Mutating a minibinder against a Geomicrobium MOSC domain protein

The binder covers a patch of helices and loops on a MOSC domain-containing protein from Geomicrobium, where hydrophobic side chains lie among charged ones. All structures and changes in binding described here are computed predictions, not measurements.

Target sequence: MYIERLSTSLPKRLIYGNNEQVISAIAKEAQSEAFLTKLGFTGDDVADKKHHGGLERAVCFYPHEHYSYWEEQFDLSLPKAAFGENITVSGLLEREVLLGSIYRVGDAKIQITQARTPCRTIVQHTGIADFLVHIIRTGFTGYLAKVLHEGTVYADSTIELLEEPPIKMSVLRCNEVFYHERDNLSDVNQLLQIDSLAEEWRDMLNKRKQQITNKVARD

Starting binder: DDDEDEIKKMFKKMLKEEMKKAEENDEDSENREEIKEFLSIMMSMLDDGKFPHNDIIEMLAAILDR

Here is the predicted structure of the unmutated complex.
């Protein structure tokens, strides 16, 4: 498990194919090192902190292995950090990463909090209007983490698993339950028992639980 | 918020109608299954609440052009 690319940026004005201009932090630059605070990397910021920032979303990971899948799927070339990730990671796929796992990343420690919701900026970059539904179908969403201990992360840092949670639910499994197994009450309940689960996902899963319960009562 | 709920109900109704059309009128079983899978995923994406309505419209149009 290692870092392929460490990327940060302040918000930038970007121009897309329909001449739309968007201020976004998604156009991130390579760094040899960056200090990771509980609010995110120093020198990294999001244009809309209400919807994209916060303690549960301090670090964004995306598996490097998915780049060739997308480039083949859509017959295109993706830029570096195309999904707005801070850490392009090798050897740590969504199917392997458990919600609540604690990792050492350089001098920092992080805890996995959620699957990432895909961002519209990849649609604007590629011109592929249904790109986001393909991301959801595959579960190749990347994932987010909170920072337990601040520290410097280097572009050549290794990633070490320190602790796994008692409930073994991967990022991929979370995506499968919510998007593909809409009636799976048992696994919704297991996900809701994960203490580190981000509040955003907890709210979504509680709403899904209510939908399932109401459907059964109607029958 | 009330407008948001009504718009979400409208999209869910549209997605269900398109799923029914895909079942009845598509003779290519592989294409039919792919369209149904994408529409079902979009039902879950509506429950996510993070996708602007224009993005939902654009995605639906792209799926139906397949």
């Amino acid at each position: 498990m290692y870092i392929e690319r460490l990327s940060t940026s302040l918000p930038k004005r970007l121009i897309y194919g329909n001449n739309e201009q968007v201020i976004s932090a998604i156009a991130k630059e390579a760094q040899s090192e960056a200090f990771l605070t509980k609010l995110g990397f120093t020198g990294d910021d999001v244009a809309d902190k209400k919807h994209h920032g916060g303690l549960e979303r301090a670090v964004c990971f995306y598996p490097h292995e998915h780049y060739s899948y997308w480039e083949e799927q859509f017959d295109l070339s993706l830029p570096k950090a195309a999904f707005g990730e801070n850490i392009t990671v090798s050897g740590l796929l969504e199917r392997e990463v458990l919600l609540g796992s604690i990792y050492r990343v350089g001098d920092a420690k992080i805890q996995i909090t959620q699957a990432r919701t895909p961002c519209r900026t990849i649609v604007q970059h590629t011109g592929i209007a249904d790109f986001l539904v393909h991301i959801i179908r595959t579960g190749f969403t990347g994932y987010l983490a909170k920072v337990l201990h601040e520290g410097t992360v280097y572009a050549d840092s290794t990633i070490e698993l320190l602790e796994e949670p008692p409930i073994k639910m991967s990022v991929l499994r979370c995506n499968e339950v919510f998007y593909h197994e809409r009636d799976n009450l048992s696994d919704v309940n297991q996900l809701l028992q994960i203490d580190s689960l981000a509040e955003e996902w907890r709210d979504m899963l509680n709403k899904r639980k209510q939908q399932i319960t109401n459907k059964v009562a109607r029958d | 918020d009330d407008d948001e709920d009504e718009i979400k109900k409208m999209f869910k109704k549209m997605l269900k109608e398109e799923m029914k059309k895909a079942e009845e009128n598509d003779e290519d079983s592989e294409n039919r299954e792919e369209i149904k899978e994408f529409l079902s995923i979009m039902m879950s994406m509506l429950d996510d609440g993070k996708f602007p309505h224009n993005d939902i419209i654009e995605m639906l149009a792209a799926i139906l052009d397949r």

Each variant is made from the parent sequence, the best design so far. Mutations are always in the 66-residue binder, and residues numbered above 66 belong to the target.

1. Q: Binder F38, in helix 2, rests against target V133, H134 and R137, and M59, in helix 3, against D130. Does F to N at position 38, with M to F at position 59, compromise recognition of the target?
A: Yes, predicted recognition is severely compromised. No reliable binding arrangement emerges. Losing the ring at 38 may contribute, but the two mutations cannot be separated.

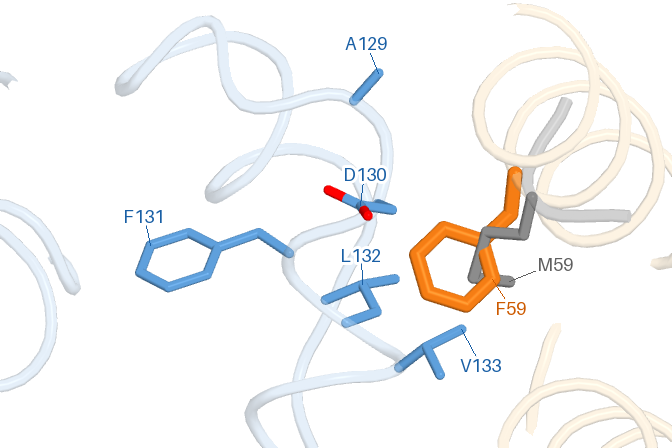
M to F at position 59 near target D130 and V133, with the old side chain gray, the new one orange and target residues blue. Here and below, any dashes link polar atoms that lie close in one sampled model; the text counts only contacts that most of the models share.

2. Q: I41, in helix 2, nestles among V133, I136, R137 and H180. Should I to T at position 41 be considered a downgrade from the parent sequence?
A: Yes, a large predicted downgrade. The binder cannot be placed with confidence. Threonine is smaller and polar, so it probably fills this largely hydrophobic site poorly.

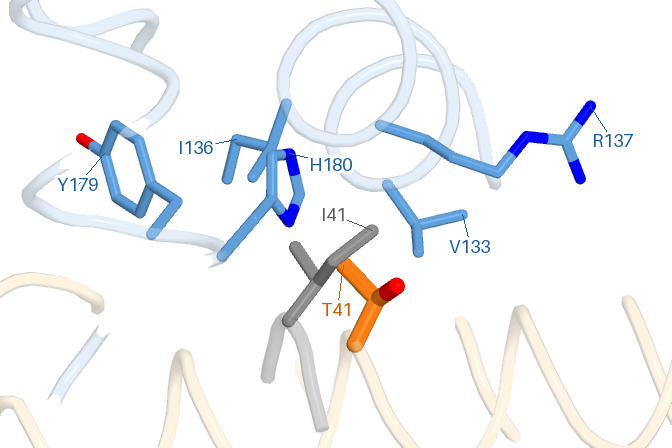
I to T at position 41, with target V133, I136, R137 and H180.

3. Q: D47, in helix 2, forms salt bridges with R182 and R208, while A62, in helix 3, touches D130. With D to M at position 47 and A to P at position 62, is binding stronger or weaker?
A: Much weaker, by prediction. The arrangement becomes uncertain. Proline lacks the backbone hydrogen a helix needs and may disrupt helix 3, though the lost charge could also matter.

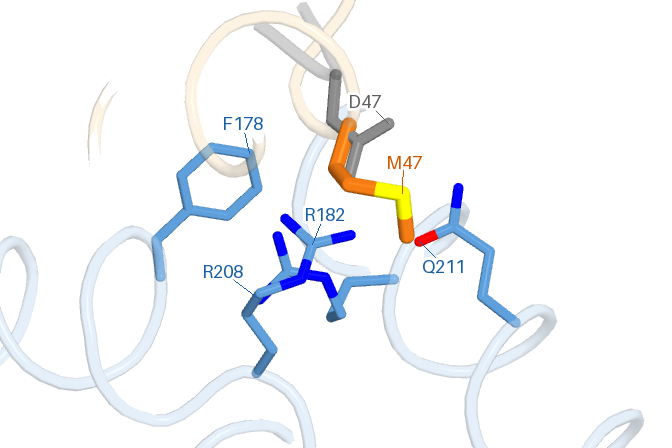
D to M at position 47, overlaid on the parent's pose, near target R182 and R208.

4. Q: F51, in the loop between helices 2 and 3, contacts T117 and L132. Does F to Y at position 51 compromise recognition?
A: No, predicted recognition improves, and this becomes the parent sequence. Y51 keeps the L132 contact. Elsewhere, D48 meets F178 and M59 meets V133, while D55 and E58 lose R120. The added hydroxyl may favor a subtly different seating of the binder.

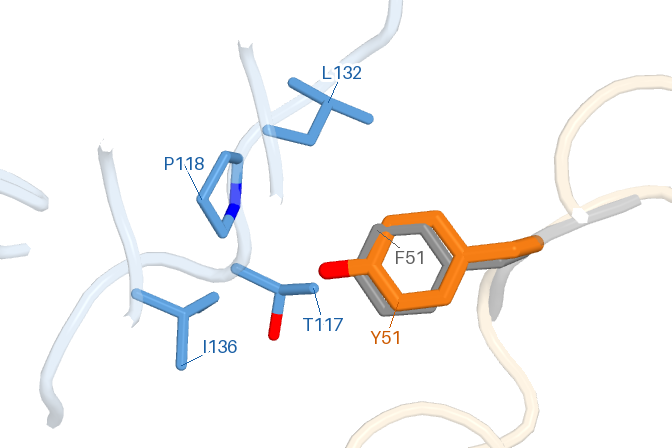
F to Y at position 51, with target T117, P118 and L132.

5. Q: I41 sits among V133, I136, R137 and H180, and its helix neighbor M42 grazes V133. Is I to T at position 41, with M to L at position 42, a downgrade?
A: Yes, a steep computed downgrade. No dependable complex appears. The threonine was damaging alone and probably suffices to explain this, with leucine offering no rescue.

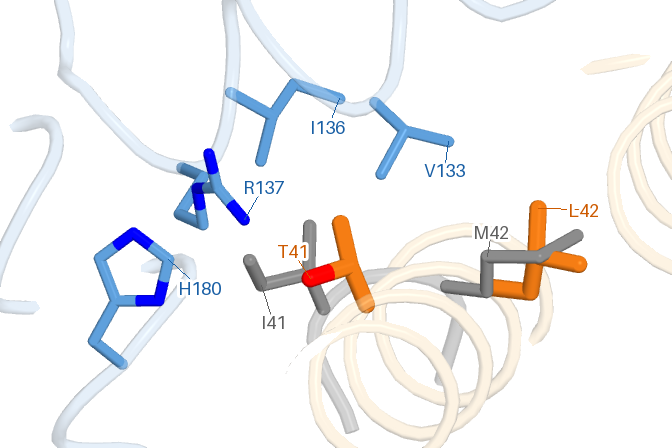
I to T at position 41 and M to L at position 42, near target V133 and I136.

6. Q: In helix 2, M42 brushes V133, and M45 lies against V133 and I136. Which word fits binding after M to I at position 42 and M to W at position 45: stronger or weaker?
A: Weaker, by a wide predicted margin. The binder's placement is unresolved. Tryptophan may be too bulky where flexible methionine fits, although neither mutation is tested alone.

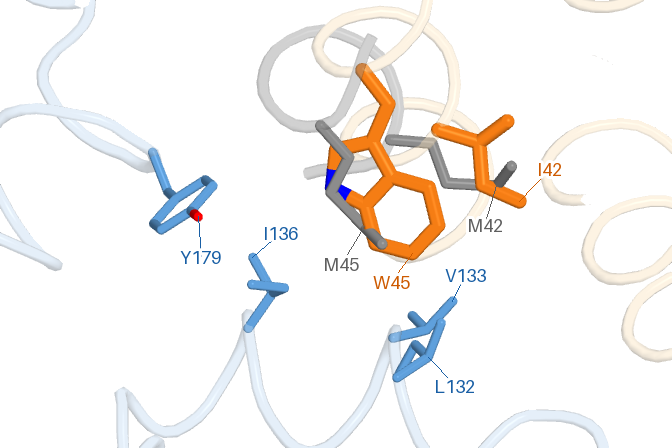
M to W at position 45 and M to I at position 42, near target V133 and I136.

7. Q: M42 skims V133, while the binder's terminal R66 pairs with D130 and hydrogen-bonds to H134. Do M to W at position 42 and R to N at position 66 compromise recognition?
A: Yes, modelled recognition suffers greatly. No trustworthy contacts can be read. Crowding at 42, the lost salt bridge, or both could be responsible.

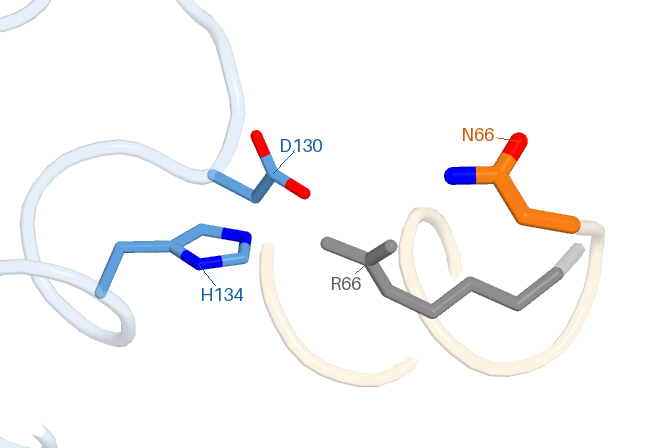
R to N at position 66, with target D130 and H134.

8. Q: In helix 2, E34 forms a salt bridge with R137, and S44 hydrogen-bonds to R182 and the Y179 backbone. Should E to I at position 34, with S to N at position 44, count as a downgrade?
A: No, a predicted upgrade, and both mutations are carried forward. I34 makes no lasting target contact, and N44 leans on R182. Salt bridges to R182 and R208 pass from D47 to D48, K50 reaches M204, and M45 loses V133. This rearrangement may explain the gain, but neither mutation can claim it alone.

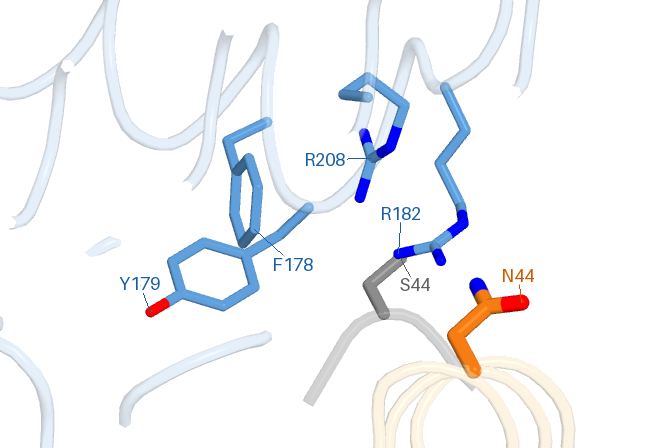
S to N at position 44, with target Y179, R182 and R208.

9. Q: Y51 now hydrogen-bonds to the P118 backbone besides touching L132, and E58, in helix 3, grazes A129. After Y to L at position 51 and E to R at position 58, is binding stronger or weaker?
A: Far weaker in the prediction. The binder shifts: L51 has no stable partner, R58 pairs with target E20, and F38 and I41 both lose R137. The lost tyrosine may have anchored the loop, or the new charge may pull the binder aside.

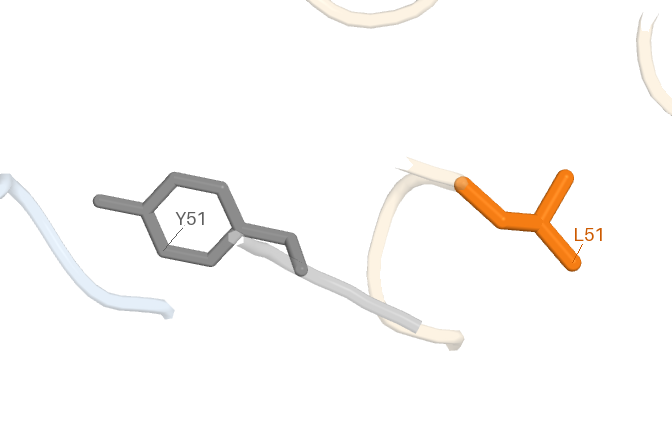
Y to L at position 51, with the old binder overlaid on the new pose.

10. Q: I41 still contacts V133, I136, R137 and H180. In the updated parent sequence, does I to T at position 41 compromise recognition?
A: Yes, predicted recognition again falls sharply. There is no convincing placement, which suggests that the accepted mutations have not eased the need for a hydrophobic side chain here.

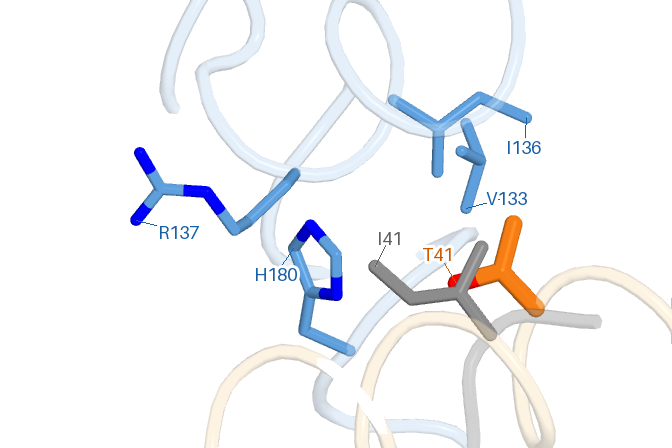
I to T at position 41, overlaid on the parent's pose, near target V133, I136 and H180.

11. Q: I41 occupies that same site, and I63, in helix 3, meets D130 and V133. Is I to A at position 41, with I to V at position 63, a downgrade?
A: Yes, a major computed downgrade. The complex is poorly defined. Both mutations trim hydrophobic bulk, and the threonine variants make position 41 the likelier cause.

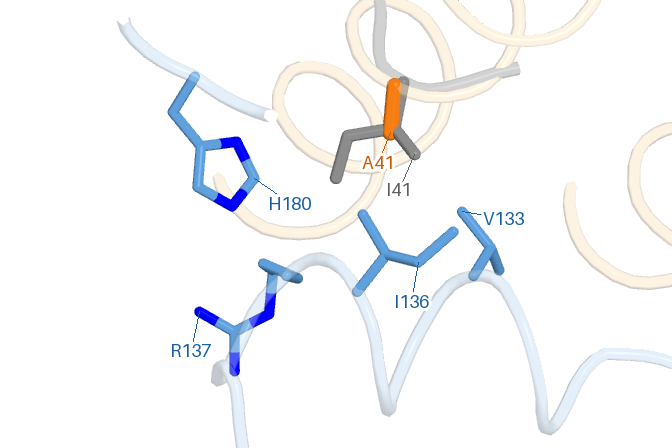
I to A at position 41, overlaid on the parent's pose, near target V133, I136 and H180.

12. Q: Loop residue K50 pairs with E200 and touches M204, while R66 pairs with D130 and touches F74. Pick the word for binding after K to R at position 50 and R to S at position 66: stronger or weaker?
A: Neither; it is predicted to be about equal, so the parent sequence stays. R50 reproduces lysine's contacts, S66 holds none steadily, and I63 loses V133. The terminal salt bridge seems dispensable, unless the mutations offset each other.

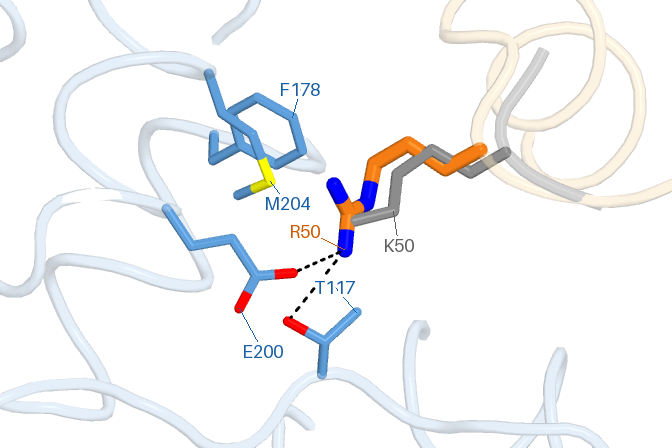
K to R at position 50, with target E200 and M204.

13. Q: K50 contacts E200 and M204, while E58 scarcely reaches A129. Do K to M at position 50 and E to K at position 58 compromise recognition?
A: No, modelled recognition improves, and both join the parent sequence. M50 gives up the salt bridge and lies against F178 and M204, K58 still only grazes A129, and M42 settles onto V133. Hydrophobic packing at 50 is a plausible reason, though the charge reversal at 58 may contribute.

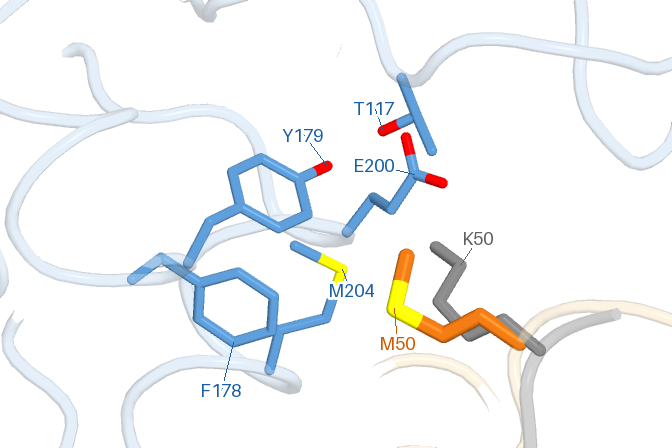
K to M at position 50, with target F178, E200 and M204.

14. Q: N44 rests on R182. Should N to Q at position 44 be considered a downgrade?
A: Yes, a predicted downgrade. Q44 still touches R182, but M42 loses V133. The longer side chain may nudge helix 2 out of its preferred position.

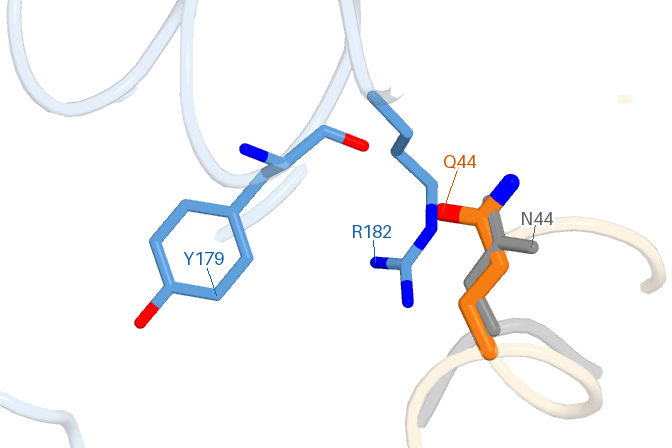
N to Q at position 44, with target Y179 and R182.

15. Q: F38 covers V133, H134 and R137, while D47 now lacks a steady target partner. With F to N at position 38 and D to E at position 47, is binding stronger or weaker?
A: Weaker, as computed. N38 touches V133 and hydrogen-bonds to R137 but loses H134, and E47 stays unengaged. Binder E37 also loses its salt bridge to R137. The new hydrogen bond probably cannot repay these losses, although the effect of E47 is not isolated.

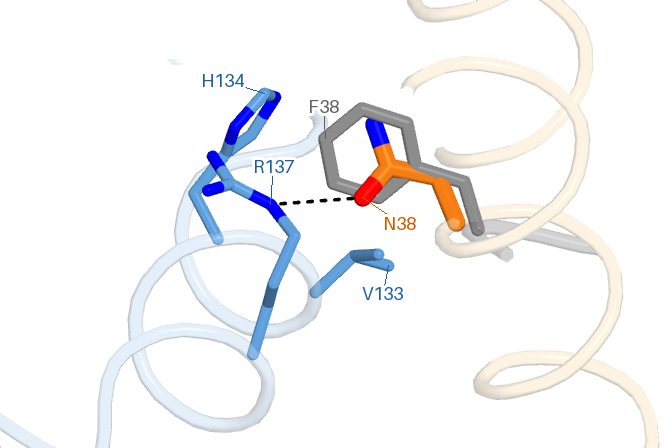
F to N at position 38, with target V133, H134 and R137.

16. Q: F38 contacts V133, H134 and R137, and R66 contacts F74 and D130. Do F to H at position 38 and R to L at position 66 compromise recognition?
A: Yes, recognition is predicted to decline. H38 keeps those neighbors and hydrogen-bonds to R137, but E37 again loses its salt bridge, and L66 disengages. A polar residue at 38 may compete with E37 for R137, though the mutation at 66 could share the blame.

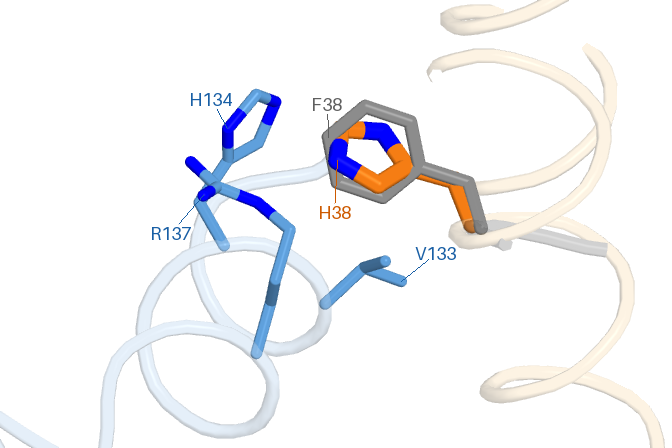
F to H at position 38, with target V133, H134 and R137.

17. Q: N44 touches R182, and M45 touches I136. Is N to W at position 44, with M to W at position 45, a downgrade?
A: Yes, a severe predicted downgrade. No credible arrangement is found. Adjacent tryptophans probably crowd this face of helix 2, consistent with the earlier variant carrying W45.

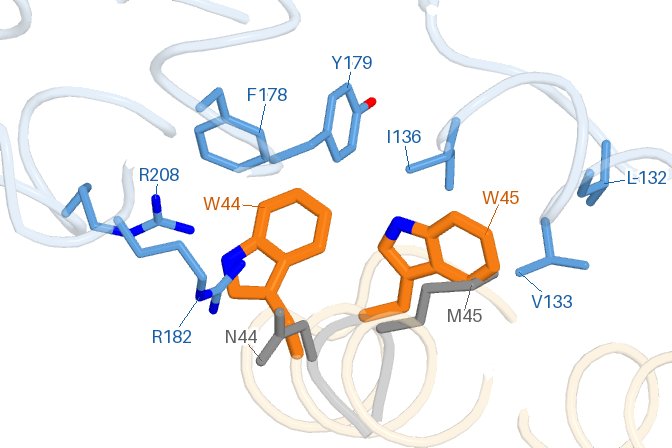
N to W at position 44 and M to W at position 45, overlaid on the parent's pose, near target I136, Y179 and R182.

The best design overall is variant 13, predicted to bind far better than the start. It carries I34, N44, M50, Y51 and K58.

Final binder: DDDEDEIKKMFKKMLKEEMKKAEENDEDSENREIIKEFLSIMMNMLDDGMYPHNDIIKMLAAILDR

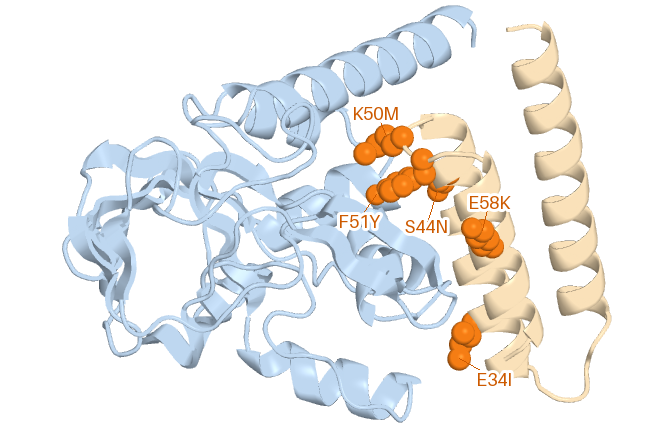
The final complex, with the target pale blue, the binder pale orange and side chains that differ from the start as orange spheres.

The predictions favor a hydrophobic face on binder helix 2 against target V133, I136 and R137: isoleucine at 41, phenylalanine at 38 and methionine at 45. In the following loop, they favor tyrosine at 51, beside P118 and L132, and probably methionine at 50, against F178 and M204. Helix 3 adds M59, A62 and I63 around D130. Acidic binder residues complement the surrounding target arginines, with E37 pairing with R137, D48 with R182 and R208, and D55 with R120. At 44, compact asparagine is preferred to glutamine.

The predictions argue most clearly against a smaller or polar residue at 41. From paired mutations, and so less certainly, they also discourage polar residues at 38, tryptophan at 42, 44 or 45, loss of the ring at 51, and proline within helix 3.